The surface in question belongs to a SnoaL-like domain-containing protein from Flavobacteriaceae. It is built from β-strands and neighbouring helices and loops, and it mixes aromatic and aliphatic side chains with charged ones.

The target sequence is: MKKILFIFILFITYSCTENKKSRLISQYYEGFKNSDFNQIRSTVSDTLIITEGDYIMTYSPDNYYDHFKWDSTFKPTYNLVAIESQDNTITTTVSVSSIRFKFLKNDPLICKYKFAFNSGKIIKIENLDCIDVNWKLWQKERDSLVNWVKLNHPELDGFINNISAQGAKDYVKAIELYNTKD

The starting design is a 66-residue minibinder: MPPLPARLLKLILSIVADDDLSDEDFSELVAMANFRFEQFQGNTNPTDEEMEAIIRRALRFLLRRR

Backbone model:
């Protein structure tokens, strides 16, 4: 009984440790879903590193806030589809539905990410591959919108490269106008 | 400053020799690179080195698939 109880206690402790990392990731994505930057900030280090292969981006809270406002304007729904633990990292499969991905004919967008942790915070997110993306269709819908806006609504031109709340609002407006143009 | 799509195309042409890719593969490379910048962009004004790193990753992925 003591050996069984000891083994059971070890499983509970190990499970609690893995649950802490999983909850941290869940709270991170819930922050984006709920448009709650304080929730996102509570999950990440003061310096967050995001990588795509050799491409490295370093964020402060202020820099990340503009990305957050941009993303939240598209009213995303984040679903954590799968979790895979390795040492001090977690690899996730995340499904995101949004106004932008629906327009680009790639909704939901399903991508893999690798999270690293230190001192109970997310310190690094490695952007991995996205699954079954139709990149040519994405580009076609994007370019059609951008070109049409340049000709018909020049007041919105530049939206595609404006990573801020206003840039995302202009993007949504462009989509609405484009969808009703006929 | 040139628009990001024009800068991206210029860099792809400087990296890829004319004979290395079919027209279809070249078009797919451009689309993959734009997708990665738009999806994962945290820098509103990336350097040419940062853009080149994304392009080379997309190119490696494309060539492995072929």
């Amino acid at each position: 009984m003591k050996k069984i109880l000891f083994i059971f206690i070890l499983f509970i402790t190990y499970s609690c440790t893995e649950n802490k990392k999983s909850r941290l990731i869940s709270q991170y994505y819930e922050g984006f879903k709920n448009s709650d930057f304080n929730q996102i900030r509570s999950t990440v280090s003061d310096t967050l590193i995001i990588t795509e292969g050799d491409y490295i981006m370093t964020y402060s809270p202020d820099n990340y806030y503009d990305h957050f406002k941009w993303d939240s304007t598209f009213k995303p729904t984040y679903n954590l589809v799968a979790i895979e633990s390795q040492d001090n990292t977690i690899t996730t499969t995340v499904s995101v539905s949004s106004i932008r991905f629906k327009f680009l004919k790639n909704d939901p967008l399903i991508c893999k990410y690798k999270f690293a942790f230190n001192s109970g915070k997310i310190i690094k997110i490695e952007n991995l591959d996205c699954i079954d993306v139709n990149w040519k269709l994405w580009q076609k819908e994007r370019d059609s919108l951008v070109n049409w806006v340049k000709l018909n609504h020049p007041e919105l031109d530049g939206f595609i490269n404006n990573i801020s709340a206003q840039g995302a609002k202009d993007y949504v407006k462009a989509i609405e106008l484009y969808n009703t143009k006929d | 400053m040139p628009p990001l799509p024009a800068r991206l195309l210029k860099l792809i042409l400087s990296i890829v020799a004319d004979d290395d890719l079919s027209d279809e593969d070249f078009s797919e490379l451009v689309a993959m690179a734009n997708f990665r910048f738009e999806q994962f962009q945290g820098n509103t004004n990336p350097t040419d080195e940062e853009m080149e790193a994304i392009i080379r990753r997309a190119l490696r992925f494309l060539l492995r698939r072929r």

All structures here are computed, and each mutation's effect is inferred from a predicted interface rather than measured. Each step is compared with the working design, the best so far, and its mutations are kept only if they improve on it.

Step 1 makes p.Asn43Trp in a binder loop and p.Arg65Phe in helix 3, a change predicted to hurt binding. Both replace polar side chains with aromatic ones, but neither version is placed reliably on the target, so contacts cannot explain the loss.

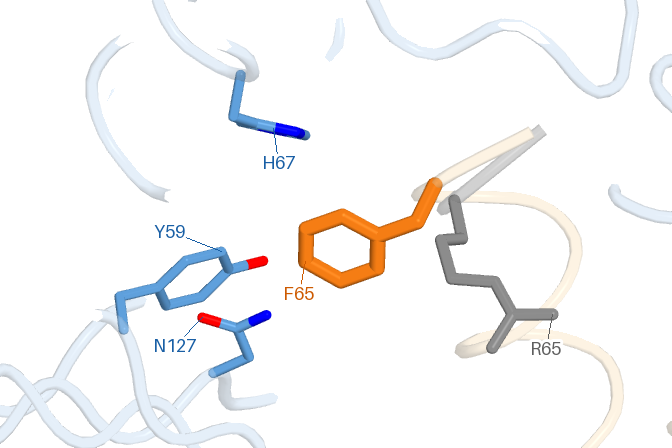
Superposed view of p.Arg65Phe near target Tyr59, His67 and Asn127, with the old side chain gray, the new one orange and target residues blue. In every panel, a dashed line is a polar contact in that particular model; the text follows the consensus of the predictions, so the two can differ.

In step 2, with p.Glu50Asn and p.Arg65Lys in helix 3, predicted affinity stays about the same. Asn50 rests against target Tyr55, while Lys65 finds no lasting partner. The starting sequence remains the working design.

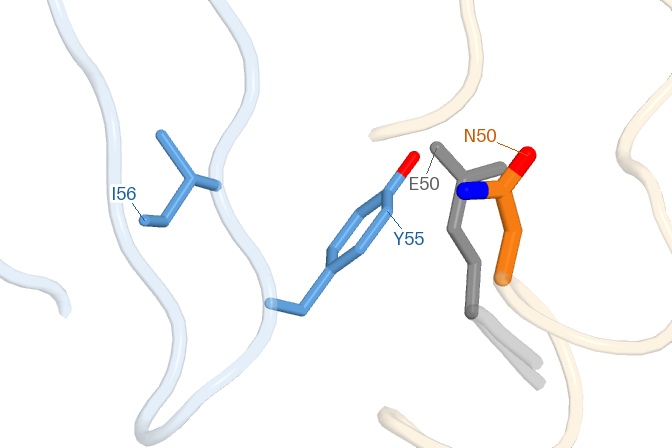
The p.Glu50Asn mutation beside target Tyr55 and Ile56.

Step 3 pairs p.Glu28Ala in helix 2 with p.Gln41Arg in the following loop, and the modeled complex suggests tighter binding. Ala28 grazes target Trp135 and Lys136, and Arg41 brushes target Tyr59. Such light contacts say little about the cause. Both mutations are kept.

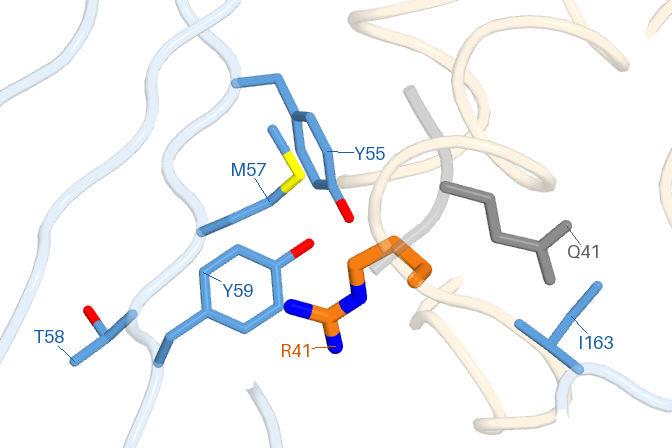
The p.Gln41Arg mutation near target Tyr55, Met57 and Tyr59.

Step 4, p.Gln39Arg in helix 2 with p.Arg41Ala, is predicted to help binding greatly. Gln39 has a backbone hydrogen bond to target His67. Arg39 instead forms a salt bridge with target Glu52, lies against target Asn127 and hydrogen-bonds to the backbone of target Leu128. Ala41 now sits against His67. Elsewhere, binder Arg36 takes over the salt bridge to target Asp129 from binder Arg57. A long, positive side chain plausibly suits these acidic strands, though the two mutations cannot be credited separately. Both enter the working design.

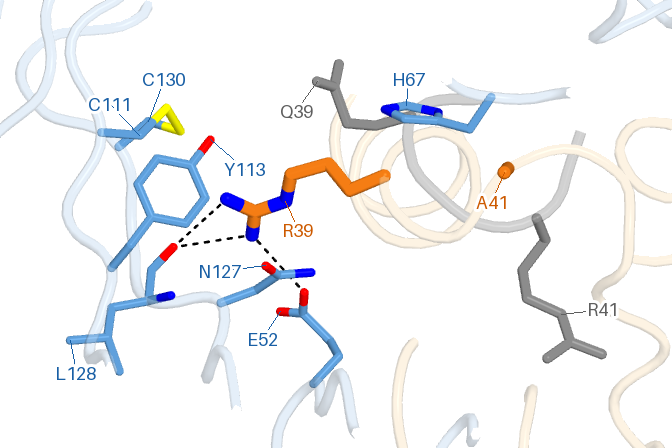
The p.Gln39Arg and p.Arg41Ala mutations among target Glu52, His67, Asn127 and Leu128.

With p.Glu50Asn and p.Arg65Trp in step 5, predicted affinity drops sharply. Beforehand, Glu50 contacts target Tyr55 and Arg65 skims target Asp132; afterwards the binder has no reliable placement. Asn50 is tolerated in step 2, which casts suspicion on the bulky tryptophan, but that comparison involves a different background.

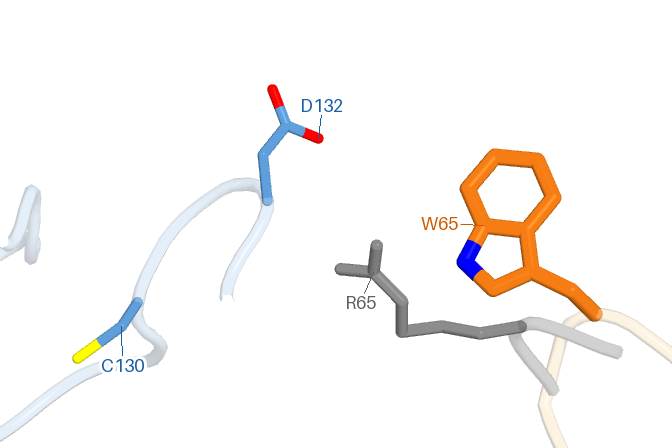
The p.Arg65Trp mutation overlaid on the earlier pose, by target Cys130 and Asp132.

Step 6 puts p.Met32Val and p.Phe35Leu into helix 2, and the model suggests much looser binding. Met32 lies on target Trp135, and Phe35 nestles among target Leu109, Cys130, Trp135 and Trp138. The variant binder sits differently, with both replacements against target Asp54. The smaller side chains may be unable to anchor the helix on that hydrophobic patch.

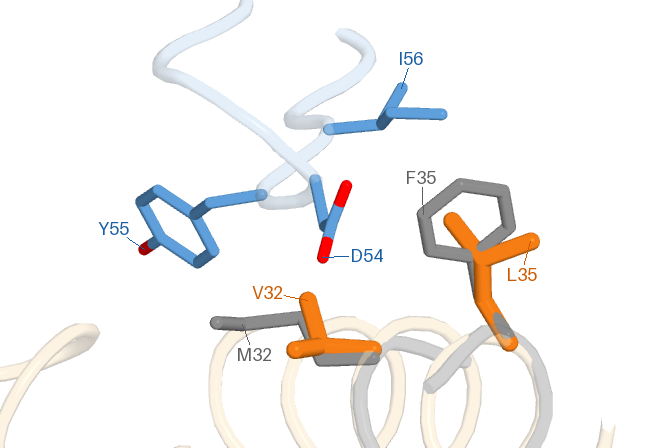
Superposed view of p.Phe35Leu and p.Met32Val by target Asp54, Tyr55 and Ile56.

The loop mutations of step 7, p.Ala41Thr and p.Asn43Leu, are expected to hurt binding. Position 41 trades its contact with target His67 for glancing ones with target Met57 and Tyr59. Position 43 loses its faint touch on target Met57 and Asp66. The loop seems to sit less snugly.

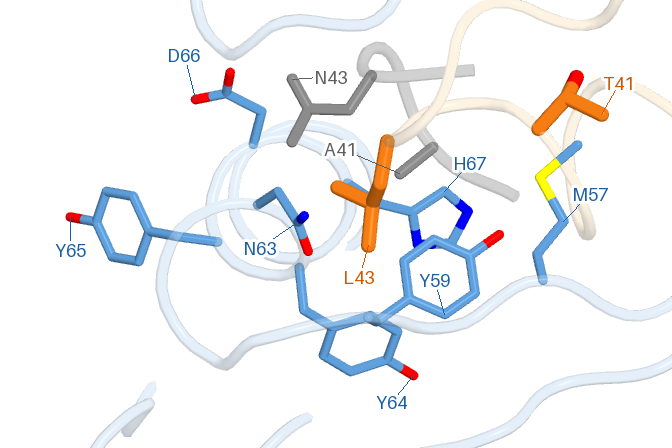
Superposed view of p.Ala41Thr and p.Asn43Leu near target Met57, Tyr59, Asp66 and His67.

In step 8, p.Pro46Leu in the loop and p.Phe61Met in helix 3 lower predicted affinity. Leu46 meets target Tyr55 more fully than proline does, and Met61 keeps the contact with target Asp129. However, binder Arg36 loses its salt bridge to that aspartate, so the cost may arise away from the mutated residues.

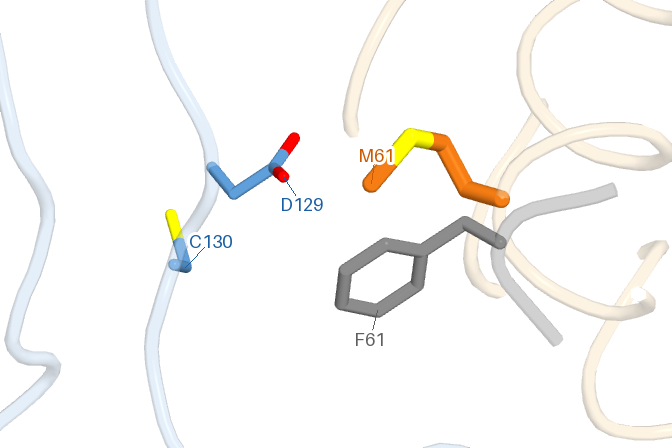
The p.Phe61Met mutation beside target Asp129 and Cys130.

For step 9, p.Phe35Leu and p.Phe37Leu in helix 2, the modeled complex points to much weaker binding. Leu35 still reaches target Leu109, Trp135 and Trp138, but not Cys130. Position 37 moves from the edge of target Tyr55 onto target Ile163. Together with step 6, this suggests that leucine fills the patch less well than an aromatic ring, although neither step isolates it.

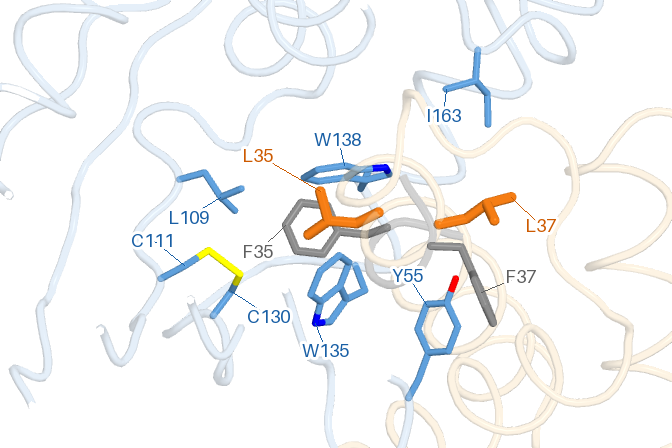
The p.Phe35Leu and p.Phe37Leu mutations with target Tyr55, Leu109, Trp135, Trp138 and Ile163.

Step 10 combines p.Ser27Ile in helix 2 with p.Pro46Val and is predicted to impair binding. Ser27 contacts target Gln139, and Pro46 lightly meets target Tyr55. The variant adopts another pose in which neither replacement holds a contact, leaving the responsible mutation unclear.

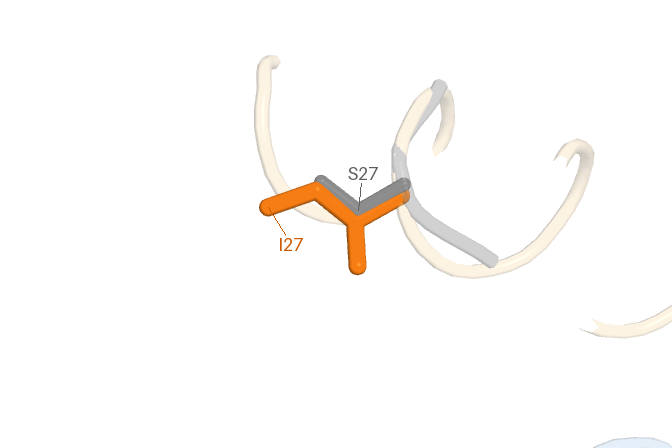
Superposed view of p.Ser27Ile, with no target residue near enough to draw.

With p.Val30Gly and p.Arg36Met in helix 2, step 11 sends predicted affinity far down. Val30 lies against target Gln139, and Arg36 forms salt bridges with target Glu52 and Asp129; the variant cannot be placed with confidence. Methionine has no charge to offer these acids, and glycine can destabilize a helix, so either may contribute.

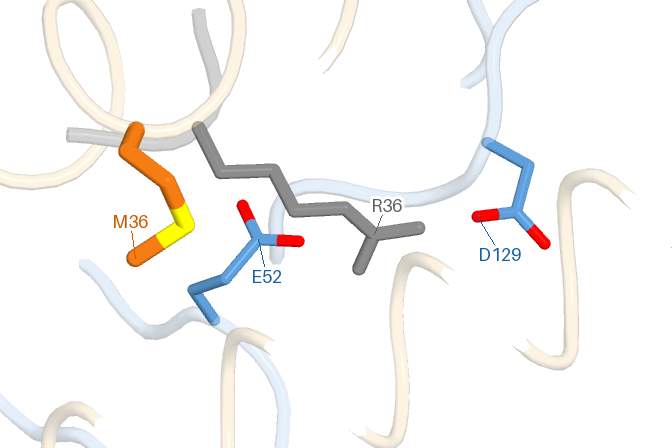
The p.Arg36Met mutation overlaid on the earlier pose, by target Glu52 and Asp129.

Step 12 makes p.Glu24Gly and p.Arg39Ile, and the model suggests far looser binding. These helix 2 mutations remove the charges that pair Glu24 with target Lys136 and Arg39 with target Glu52, and no dependable pose remains. Charge pairing toward both ends of the helix probably helps position it.

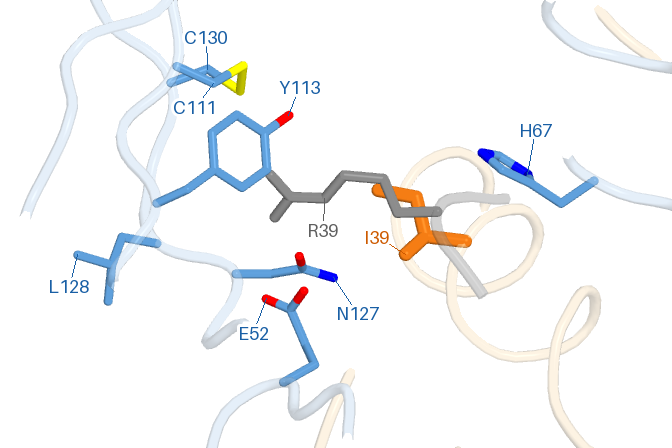
The p.Arg39Ile mutation overlaid on the earlier pose, near target Glu52, Asn127 and Leu128.

Step 13, p.Glu38Val in helix 2 with p.Phe61Asn, is predicted to hurt binding badly. Valine cannot keep the salt bridges from Glu38 to target Arg100 and Arg142. The binder shifts, and position 61 leaves target Asp129 for a marginal contact with target Tyr55. Lost charge pairing is again a likely contributor, as is the lost ring.

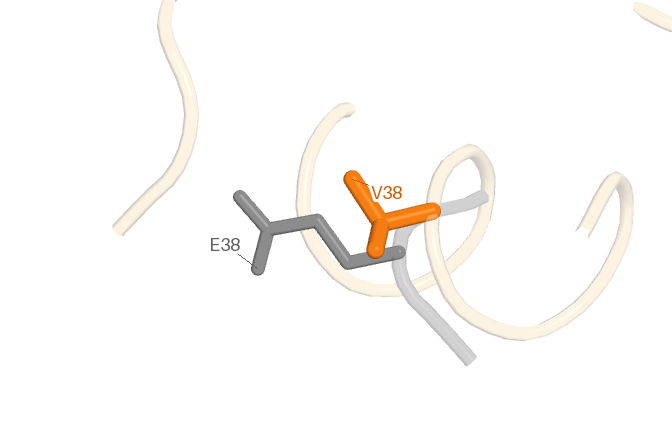
Superposed view of p.Glu38Val, with no target residue within drawing range.

In step 14, p.Glu24Asp in helix 2 and p.Ile54Val in helix 3 raise predicted affinity. Each shortens a side chain while keeping its character. Asp24 preserves the salt bridge to target Lys136, position 54 moves from target Tyr55 to target Glu52, and binder Phe40 gains contact with target Tyr59. The trimming may let the surfaces settle together, and both mutations are carried forward.

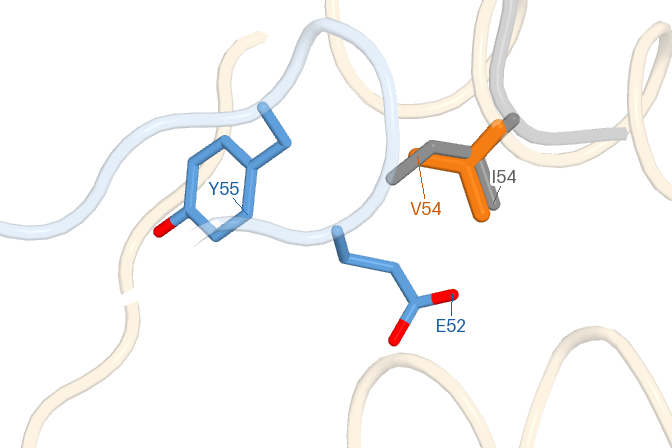
The p.Ile54Val mutation near target Glu52 and Tyr55.

Step 15 brings p.Ala31Gly in helix 2 and p.Ala41Arg, and the modeled complex indicates tighter binding. Gly31 gives up alanine's packing against target Trp135, Trp138 and Gln139 but retains a backbone hydrogen bond to Gln139. Ala41, by now, touches only target Trp70. Arg41 reaches target Phe32, His67 and Trp70, forms a salt bridge with target Asp71 and hydrogen-bonds to target Tyr78. Binder Asn34 also gains a hydrogen bond to target Gln139.

An aromatic niche containing an acid suits arginine's flat, charged tip. The same residue does little at the interface in step 3 and is dropped in step 4, so its value apparently depends on the rest of the binder. Both mutations join the working design.

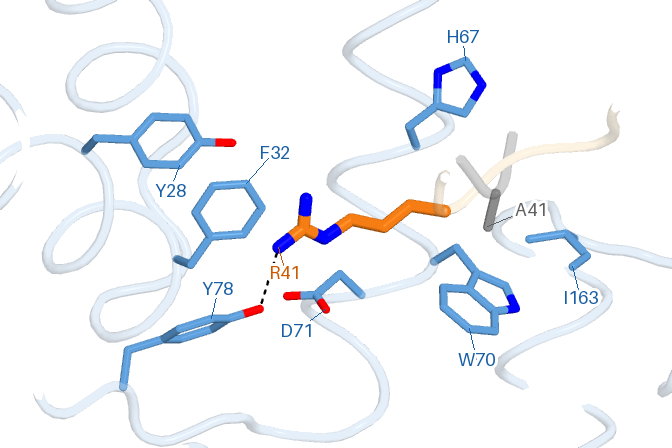
The p.Ala41Arg mutation among target Phe32, His67, Trp70, Asp71 and Tyr78.

Step 16, p.Val30Ala with p.Phe61Ser, is expected to weaken binding. Ala30 still contacts target Gln139, but Ser61 scarcely reaches target Asp129, against which the phenylalanine rests. Binder Arg57 gains a salt bridge to target Glu52, which seemingly fails to offset packing lost here and at binder Pro3, Ser27 and Phe37.

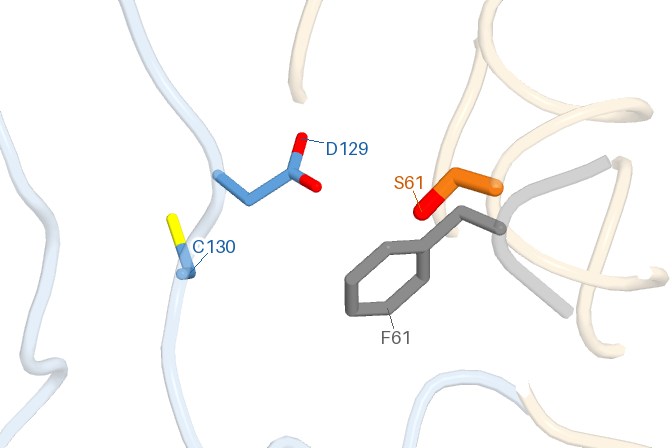
The p.Phe61Ser mutation beside target Asp129 and Cys130.

With p.Ser27Met in helix 2 and p.Leu63Val in helix 3, predicted affinity goes down in step 17. Met27 keeps serine's contact with target Lys136 and adds target Gln139, while position 63 has no stable target contact either way. The cost may be indirect, since binder Arg39 parts from target Tyr113 and binder Arg41 from target Phe32.

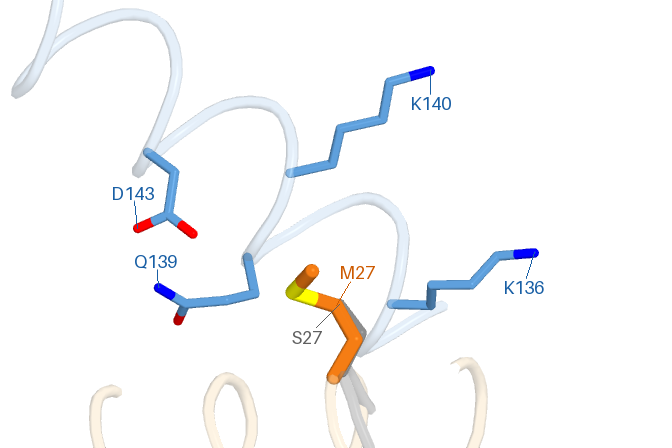
The p.Ser27Met mutation near target Lys136 and Gln139.

Step 18 pairs p.Val30Ala with p.Phe35Tyr, and the model suggests much looser binding. Ala30 stays on target Gln139, and Tyr35 keeps phenylalanine's neighbours, yet binder Arg39 loses target Tyr113 and binder Arg41 loses target Phe32 and Trp70. Ala30 accompanies a smaller loss in step 16, so the added hydroxyl in a hydrophobic patch is the likelier, though unproven, cause.

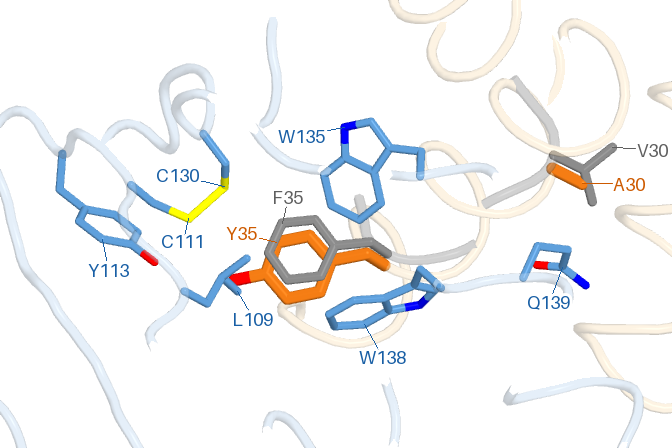
The p.Phe35Tyr and p.Val30Ala mutations with target Leu109, Cys111, Trp135, Trp138 and Gln139.

The best design overall comes from step 15. Relative to the start it carries p.Glu24Asp, p.Glu28Ala, p.Ala31Gly, p.Gln39Arg, p.Gln41Arg and p.Ile54Val, and it is predicted to bind far better, through a confidently modeled interface.

Its sequence is: MPPLPARLLKLILSIVADDDLSDDDFSALVGMANFRFERFRGNTNPTDEEMEAVIRRALRFLLRRR

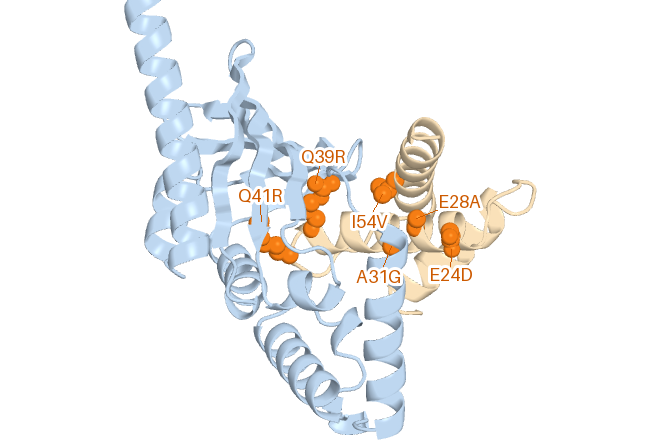
The whole final complex, with the target pale blue, the binder pale orange and side chains that differ from the start as orange spheres.

The predictions favor a binder whose helix 2 combines a hydrophobic anchor with matched charges. Phe35 fills the patch formed by target Leu109, Cys111, Cys130, Trp135 and Trp138, with binder Met32 alongside. Arg36 and Arg39 meet the acidic strands bearing target Glu52 and Asp129, while Asp24 pairs with target Lys136 and Glu38 with target Arg100 and Arg142. Binder Phe40 covers the strand surface around target Ile50, Tyr55 and Met57.

Beyond that helix, the models favor arginine at 41 when it can reach target Asp71 and its aromatic neighbours, and phenylalanine at 61 against target Asp129. Small residues at 28, 31 and 54 accompany predicted gains. Because the mutations come in pairs, each preference is an inference. With that caution, the changes to avoid are leucine or tyrosine at 35, loss of charge at 24, 36, 38 or 39, and replacement of Pro46 or Phe61.